Recognition of the XisI protein by an antibody Fv

The antibody covers a mixed surface of XisI, a protein from an unclassified Alkalinema. Exposed loops bearing acidic side chains run beside strands and helices that offer polar groups and hydrophobic patches. The structures and binding effects described here, however reasonable they look, are computed and not measured.

Target: MERLEQYRDIITALLAEYAGGEVVQADSEIQTIYDRDRDHYQLVSLGWQGNRRFYSVLMNLDIKNGKVWIQRNETDRLTAQALVERGVRKEDIVLGLQPEYARADTGYSIA

Starting design: VH: EVQLVESGGGLIQPGGSLRLSCAASGLFIGVHYMHWVRQAPGKGLEWVSVLGMRRKPSYADSVKGRFTISRNNSKNTLYLQMNSLRAEDTAIYYCARSAEGGLKSWGQGTLVTVSS VL: DIQMTQSPSSVSASVGDRVTITCRASQGDSSGFAWYQQKPGKAPQLLIYAGKFRPSGVPPRFSGSGSGTDFTLTITSLQPEDFASYYCQQRYLLSRITFGGGTKVEIK

In silico complex, binder last:
């Protein structure tokens, strides 16, 4: 079984779940943006508060050298734990938000 | 430069009701997980409630059935409706935004005093 | 529901001392673990998240360590402004947030 394709499926399913009850507010939306060719996956929020524009990447996951990189998480979700529960091996998860020296002793991969 | 400002605290009799507000700026609360946390005078922190992008809120057992968390996205404001207040609900109430596994932004709090 | 044991409940120390505060959580791991500092009369502030990472603006004398269910906050070279209460927090998956009982650090 191709593990890389399994991880792509897990990531896209996870992001669709995070976005899947589309926020029921008239002034905002949540988008999932998948680039399966280069393995970039985003959850993006955008909208308006009165005349103020909001646009923010809430979550960014990449696959790099067969490992899932958590590059941004502005959500309440414990994304590393959620990936493990869905079948991503801990050794295949990288806390990309942190510099390499800080990733030691986390239970996840350094790179 | 996220700012959270609570209001609506005050003195209330047991059994009464009060609505707290948390006005937010620098973010759109409709796409974030927002929490209420309280602290009785001289005591530690106690988590109260959360409201996120999913519409099903969660509550601490001590307040479930009496408190309701909600928000108005047009006003970018989080609310806590507190009913059937008890003396043990006396506390400073903070709103906070979670990100990356922690409560990253906090308001300065609003005091609720429940006494006869 | 997570049970938290935070110790000590208070500590008196001198400027320049090393202070260690511990928490044990009944479940969870580092990704849901945080430390907060609360100065008298102020709101809490995030000090350490995901067990060991400092937010921008937190001095390097604060460090988090630990694994599994046992976590430690260390303050190296205690400063006068570090007089405060410190709280740990654990959350696992979609569980509720649980705070430790707190540690009051008093400067002699």
């Amino acid at each position: 079984m191709e593990r890389l394709e399994q991880y792509r499926d897990i990531i896209t399913a996870l992001l669709a779940e995070y976005a899947g009850g589309e926020v029921v507010q008239a002034d905002s939306e949540i988008q999932t943006i998948y680039d399966r060719d280069r393995d970039h996956y985003q959850l993006v929020s955008l909208g308006w508060q009165g005349n103020r524009r909001f646009y923010s990447v809430l979550m960014n996951l990449d696959i790099k050298n067969g490992k899932v990189w958590i590059q941004r998480n502005e959500t309440d979700r414990l994304t590393a734990q959620a990936l493990v529960e869905r079948g991503v091996r801990k050794e295949d998860i990288v806390l990309g938000l942190q510099p390499e020296y800080a990733r030691a002793d986390t239970g996840y991969s350094i790179a | 430069e996220v700012q959270l400002v609570e209001s609506g605290g005050g003195l209330i009799q047991p059994g009464g009701s009060l609505r707290l507000s948390c006005a937010a700026s620098g973010l759109f609360i409709g796409v974030h997980y927002m929490h209420w946390v309280r602290q009785a005078p001289g005591k530690g922190l106690e988590w109260v409630s959360v409201l996120g992008m999913r519409r099903k809120p969660s509550y601490a057992d001590s307040v479930k059935g009496r408190f309701t968390i909600s928000r108005n996205n047009s006003k970018n404001t989080l609310y806590l409706q507190m009913n059937s207040l008890r003396a043990e609900d006396t506390a400073i109430y903070y709103c906070a935004r979670s990100a990356e596994g922690g409560l990253k932004s906090w308001g300065q709090g609003t005091l609720v005093t429940v006494s006869s | 529901d997570i049970q938290m044991t935070q110790s000590p409940s208070s500590v008196s120390a001198s400027v320049g001392d090393r202070v260690t505060i511990t928490c044990r959580a009944s479940q969870g791991d580092s990704s849901g673990f945080a430390w907060y500092q609360q100065k008298p009369g102020k709101a809490p502030q995030l000090l350490i998240y995901a067990g060991k990472f400092r937010p921008s603006g937190v001095p390097p004398r604060f460090s988090g360590s630990g694994s599994g269910t046992d976590f430690t906050l260390t303050i190296t070279s205690l400063q006068p402004e570090d007089f405060a209460s410190y709280y740990c927090q654990q959350r696992y998956l979609l569980s509720r947030i649980t705070f430790g009982g707190g540690t009051k650090v008093e400067i002699k």

Antibody residues are marked HC (heavy chain) or LC (light chain) and numbered sequentially along each chain. Unmarked residues belong to the target.

1. The variant combines HC L27->I in CDR-H1 with HC S98->D in CDR-H3, and it scores below the starting design. HC L27 has no steady contact, whereas HC S98 hydrogen-bonds to D76. An aspartate there could repel D76, but the variant cannot be placed reliably on the target, so this remains an inference.

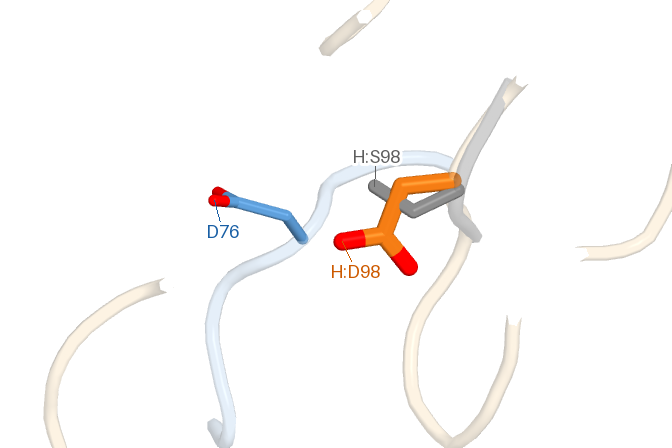
HC S98->D beside D76, with the old side chain gray, the new one orange and target residues blue. The close-ups each come from a single predicted structure, whose polar contacts are dashed; a bond that most other predictions lack is treated as absent in the text.

2. With HC S98->K and LC G32->V in CDR-L1, the predicted effect is strongly negative. Lysine might seem a natural partner for D76, but it is much longer than serine, and valine adds bulk where glycine grazes L78 and Q81. Either could crowd the interface, though the modelled pose is too uncertain to tell.

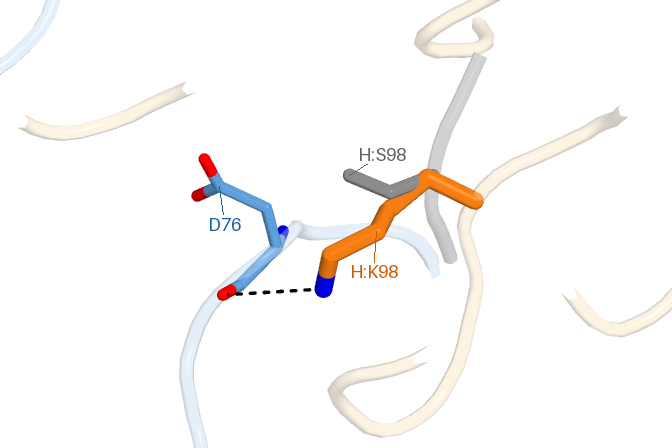
HC S98->K beside D76.

3. HC G52->T in CDR-H2 and LC L93->S in CDR-L3 together have a neutral predicted effect. HC position 52 stays clear of the target. The serine gives up the leucine's contacts with Q81 and E85, and LC R91 loses its packing against D76 and L78, suggesting that these contacts are dispensable. The starting design is kept.

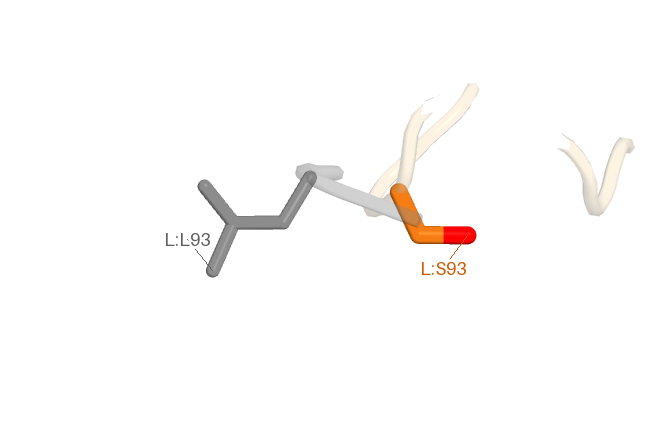
LC L93->S, with the old binder laid onto the new pose and no target residue close enough to draw.

4. A variant with HC R55->K in CDR-H2 and LC Y92->S in CDR-L3 scores level with the starting design, which again stays. The arginine's contact with V24 and the tyrosine's with Q81 both disappear. New hydrogen bonds, from HC A24 to Q49 and LC S95 to D76, may compensate.

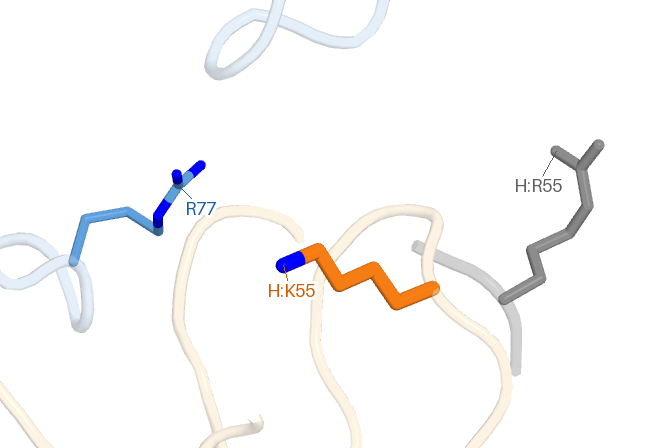
HC R55->K and R77, with the old binder laid onto the new pose.

5. For HC P57->I in CDR-H2 and HC A99->V in CDR-H3, the predicted effect is positive. HC position 57 makes no steady contact either way. Valine rests against E74 as alanine does, perhaps more snugly. The pose shifts: HC R97 gains a hydrogen bond to the E74 backbone, while LC D29 leaves Q81. Both changes are carried forward.

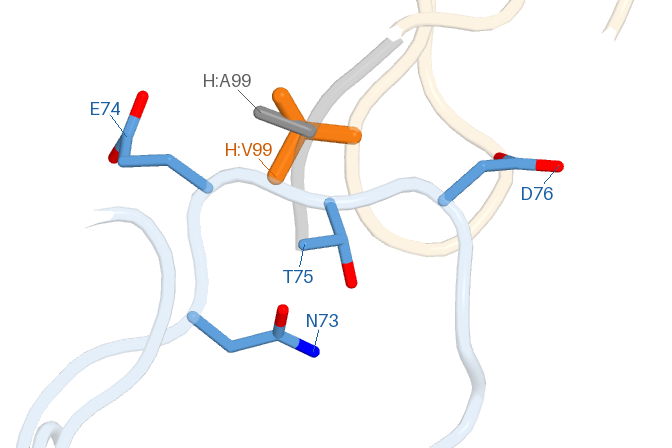
HC A99->V with N73, E74, T75 and D76.

6. Pairing HC M53->R in CDR-H2 with the framework change LC Y49->G gives a variant that scores above the best design so far. Methionine lies against G21 and E22, while arginine hydrogen-bonds to the backbone of Y18 and G20. Carbonyls near a helix end suit such a donor, which may outweigh losing the tyrosine's bond to Q98. Both changes are kept.

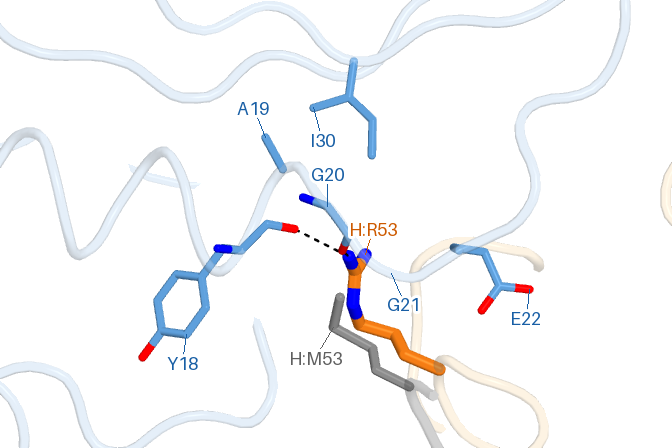
HC M53->R with Y18, G20, G21 and E22.

7. HC Y33->K in CDR-H1, HC V99->H, LC R54->N in CDR-L2 and LC R91->V in CDR-L3 have a strongly negative predicted effect. The lysine gains a salt bridge to D76, and the histidine bonds to the N73 backbone. However, D76 loses its bonds to LC R91, HC S98 and HC G101, and LC position 54 loses its backbone bond to Q98. A new charge pair apparently cannot replace this network.

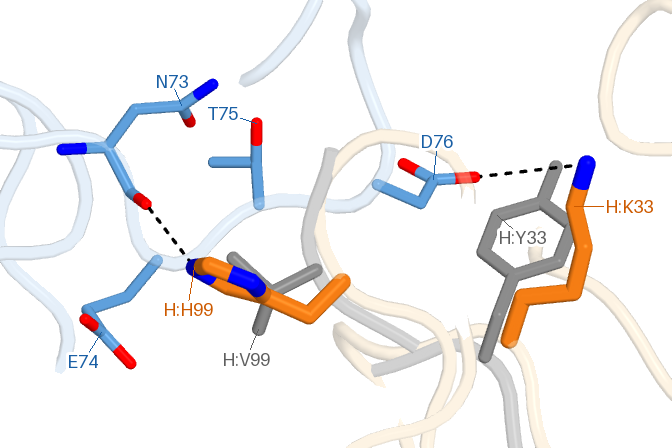
HC V99->H and HC Y33->K with N73, E74, T75 and D76.

8. This variant carries HC F28->L in CDR-H1, HC K104->P in CDR-H3, LC G51->A in CDR-L2 and LC R91->T. It scores far below the best design so far. The changes remove salt bridges to E74 and D76, take an aromatic ring away from Q25 and F54, and add a methyl near L78. The lost charges are a plausible cause, but no dependable pose emerges.

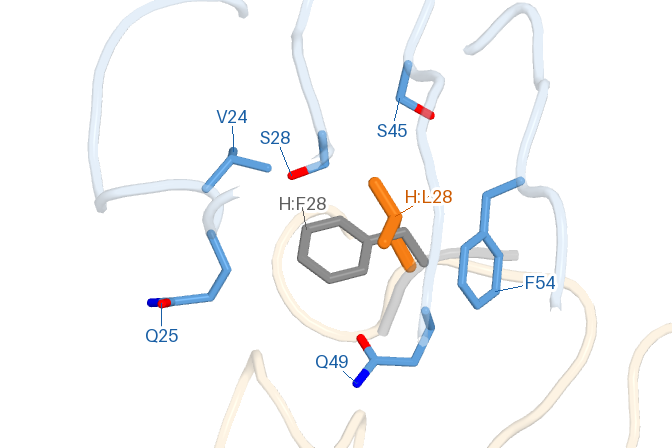
HC F28->L with Q25, S28, S45 and F54.

9. LC G49->Y restores the original tyrosine alongside LC F53->L in CDR-L2, and the predicted effect is positive. The tyrosine only brushes L97 and Q98, while leucine settles against Q98 where phenylalanine touches L97. HC E100 gains a backbone bond to D76. The two side chains may fit this patch better as a pair, and both are retained.

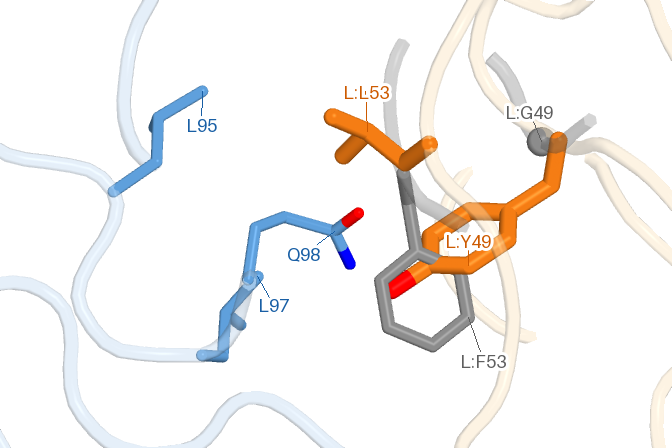
LC F53->L and LC G49->Y with L95, L97 and Q98.

10. The CDR-H3 changes HC V99->A and HC E100->Q score below the best design so far. Alanine still touches E74, and glutamine keeps the backbone pairing with T75 and a bond to N73. Yet the contact with L78 goes, as do the backbone bonds from HC positions 100 and 101 to D76. The loop probably sits less securely.

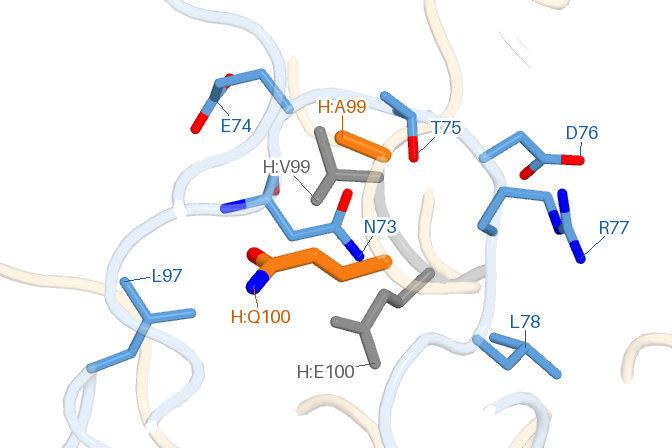
HC E100->Q and HC V99->A with N73, E74, T75, D76 and L78.

11. Conservative as HC V99->L and LC Y49->F look, their predicted effect is strongly negative. Leucine touches T75 as well as E74, but HC R97 loses its bond to the E74 backbone and HC E100 its bond to D76. The longer side chain may displace CDR-H3. Phenylalanine still skims Q98, and the missing hydroxyl could also contribute.

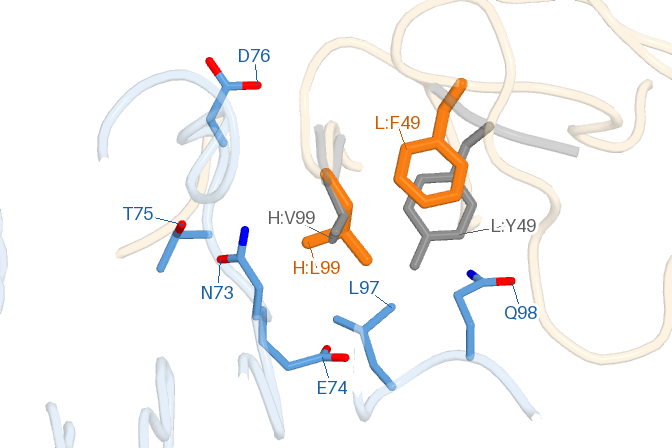
HC V99->L and LC Y49->F with E74, T75, L97 and Q98.

12. Together, HC G30->N in CDR-H1, HC G101->H in CDR-H3, LC R54->F and LC Y92->D score above the best design so far. Asparagine bonds to the V23 backbone. Histidine adds packing against L78 and phenylalanine against A102, while their backbones keep the bonds to D76 and Q98, respectively. The aspartate makes no steady contact. Extending the interface while preserving those bonds is the likely benefit, and all four changes go forward.

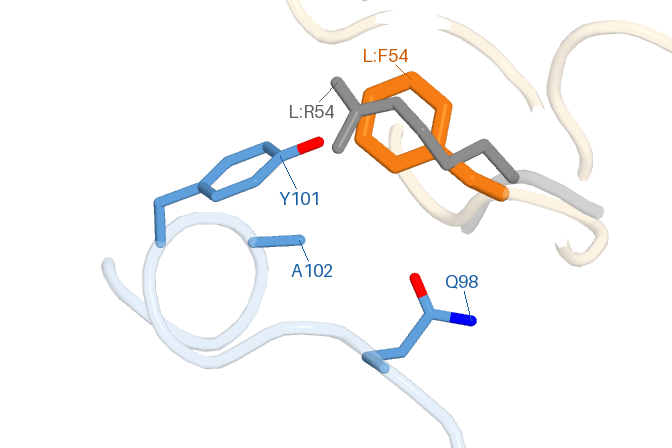
LC R54->F with Q98, Y101 and A102.

13. The predicted effect of HC G26->S in CDR-H1, HC F28->M, HC E100->D and LC R91->G is negative. Serine remains peripheral, and methionine keeps the contacts with S28 and F54. The shorter aspartate no longer reaches N73 or L78, and glycine forfeits the salt bridge to D76. HC R53 pairs with D76 but loses its bond to Y18, apparently a poor exchange.

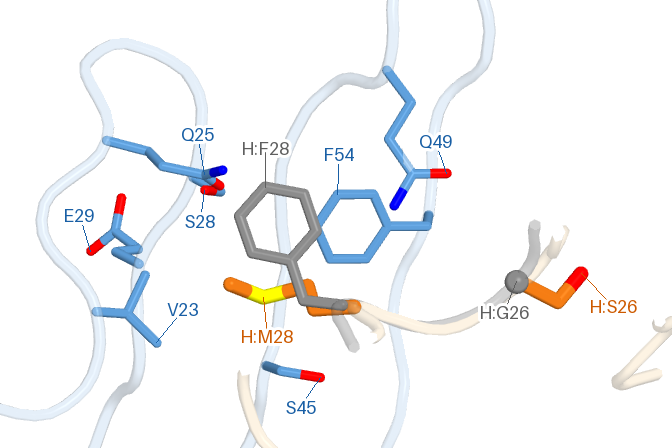
HC F28->M and HC G26->S with Q25, S28, S45 and F54.

14. HC F28->P with LC S31->N in CDR-L1 is neutral in the prediction, and neither is adopted. Proline keeps contact with F54, trading S28 for S45, while asparagine touches L78 and bonds to Q81. An aromatic ring thus seems unnecessary at HC position 28, although the asparagine could be masking a loss.

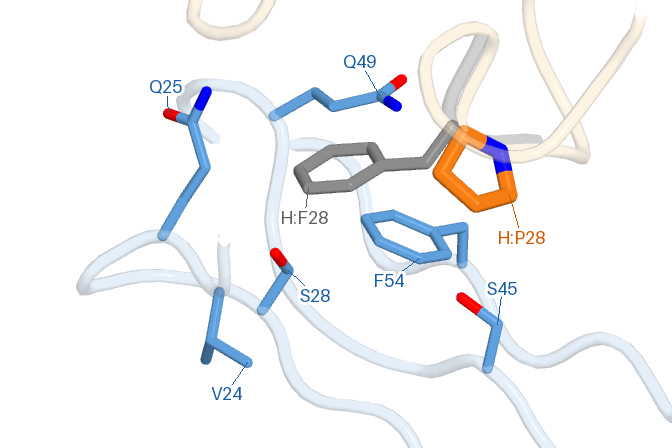
HC F28->P with S28, S45 and F54.

15. Combining HC R53->N with HC S98->D has a negative predicted effect. Asparagine falls short of Y18, and aspartate loses the serine's hydrogen bond to D76. HC H101 also loses its bond to D76, and HC R71 its salt bridge to E22. Both acidic loops appear to be held more loosely.

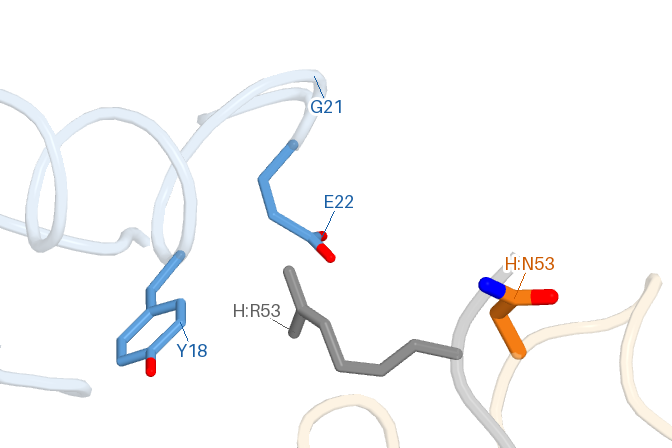
HC R53->N with Y18, G21 and E22.

16. With HC R53->D and HC S98->N, the variant scores far below the best design so far. The aspartate abandons Y18 and lies near E22, where like charges may repel. Asparagine scarcely meets D76, which again loses its bond to HC H101. Even a neutral polar side chain seems a poor substitute for serine, though the two changes cannot be separated.

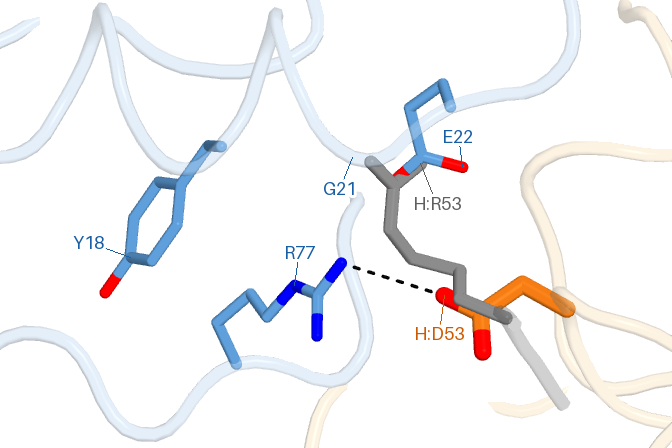
HC R53->D with Y18, G21, E22 and R77.

The best design overall is variant 12, which scores far above the start and has a confidently predicted interface. It carries HC G30->N, HC M53->R, HC P57->I, HC A99->V, HC G101->H, LC F53->L, LC R54->F and LC Y92->D.

Final design: VH: EVQLVESGGGLIQPGGSLRLSCAASGLFINVHYMHWVRQAPGKGLEWVSVLGRRRKISYADSVKGRFTISRNNSKNTLYLQMNSLRAEDTAIYYCARSVEHGLKSWGQGTLVTVSS VL: DIQMTQSPSSVSASVGDRVTITCRASQGDSSGFAWYQQKPGKAPQLLIYAGKLFPSGVPPRFSGSGSGTDFTLTITSLQPEDFASYYCQQRDLLSRITFGGGTKVEIK

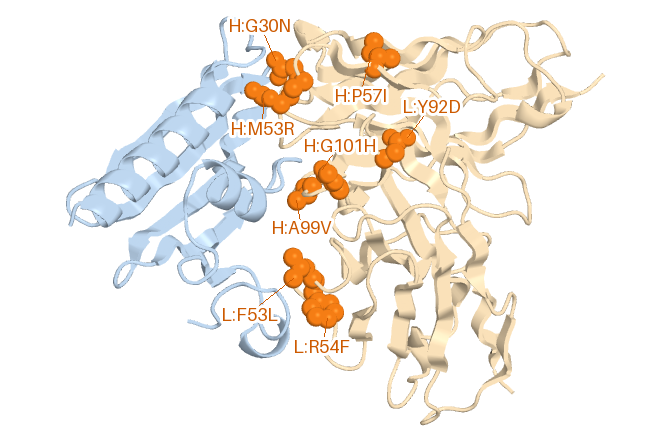
The final complex, with the target pale blue, the binder pale orange and side chains that differ from the start as orange spheres.

The predictions favor a binder that grips the loop from N73 to L78, although changes made in groups leave individual contributions uncertain. HC R97 and HC K104 supply positive charge for E74, and LC R91 does so for D76. CDR-H3 fits best with a small hydroxyl at HC S98, a compact branched side chain at HC V99, a full-length glutamate at HC E100 and a ring at HC H101 against L78.

Around this core, the models favor side-chain donors at HC R53 and HC N30 for the backbone of Y18 and V23, and a nonpolar residue at HC position 28 against F54. On the patch from L95 to A102, they favor tyrosine at LC position 49 beside hydrophobic LC L53 and LC F54. Contacts with Q81 appear optional. The predictions argue against larger side chains at HC position 98, short or acidic ones at HC position 53, anything bigger than valine at HC position 99, and removing the positive charge of LC R91.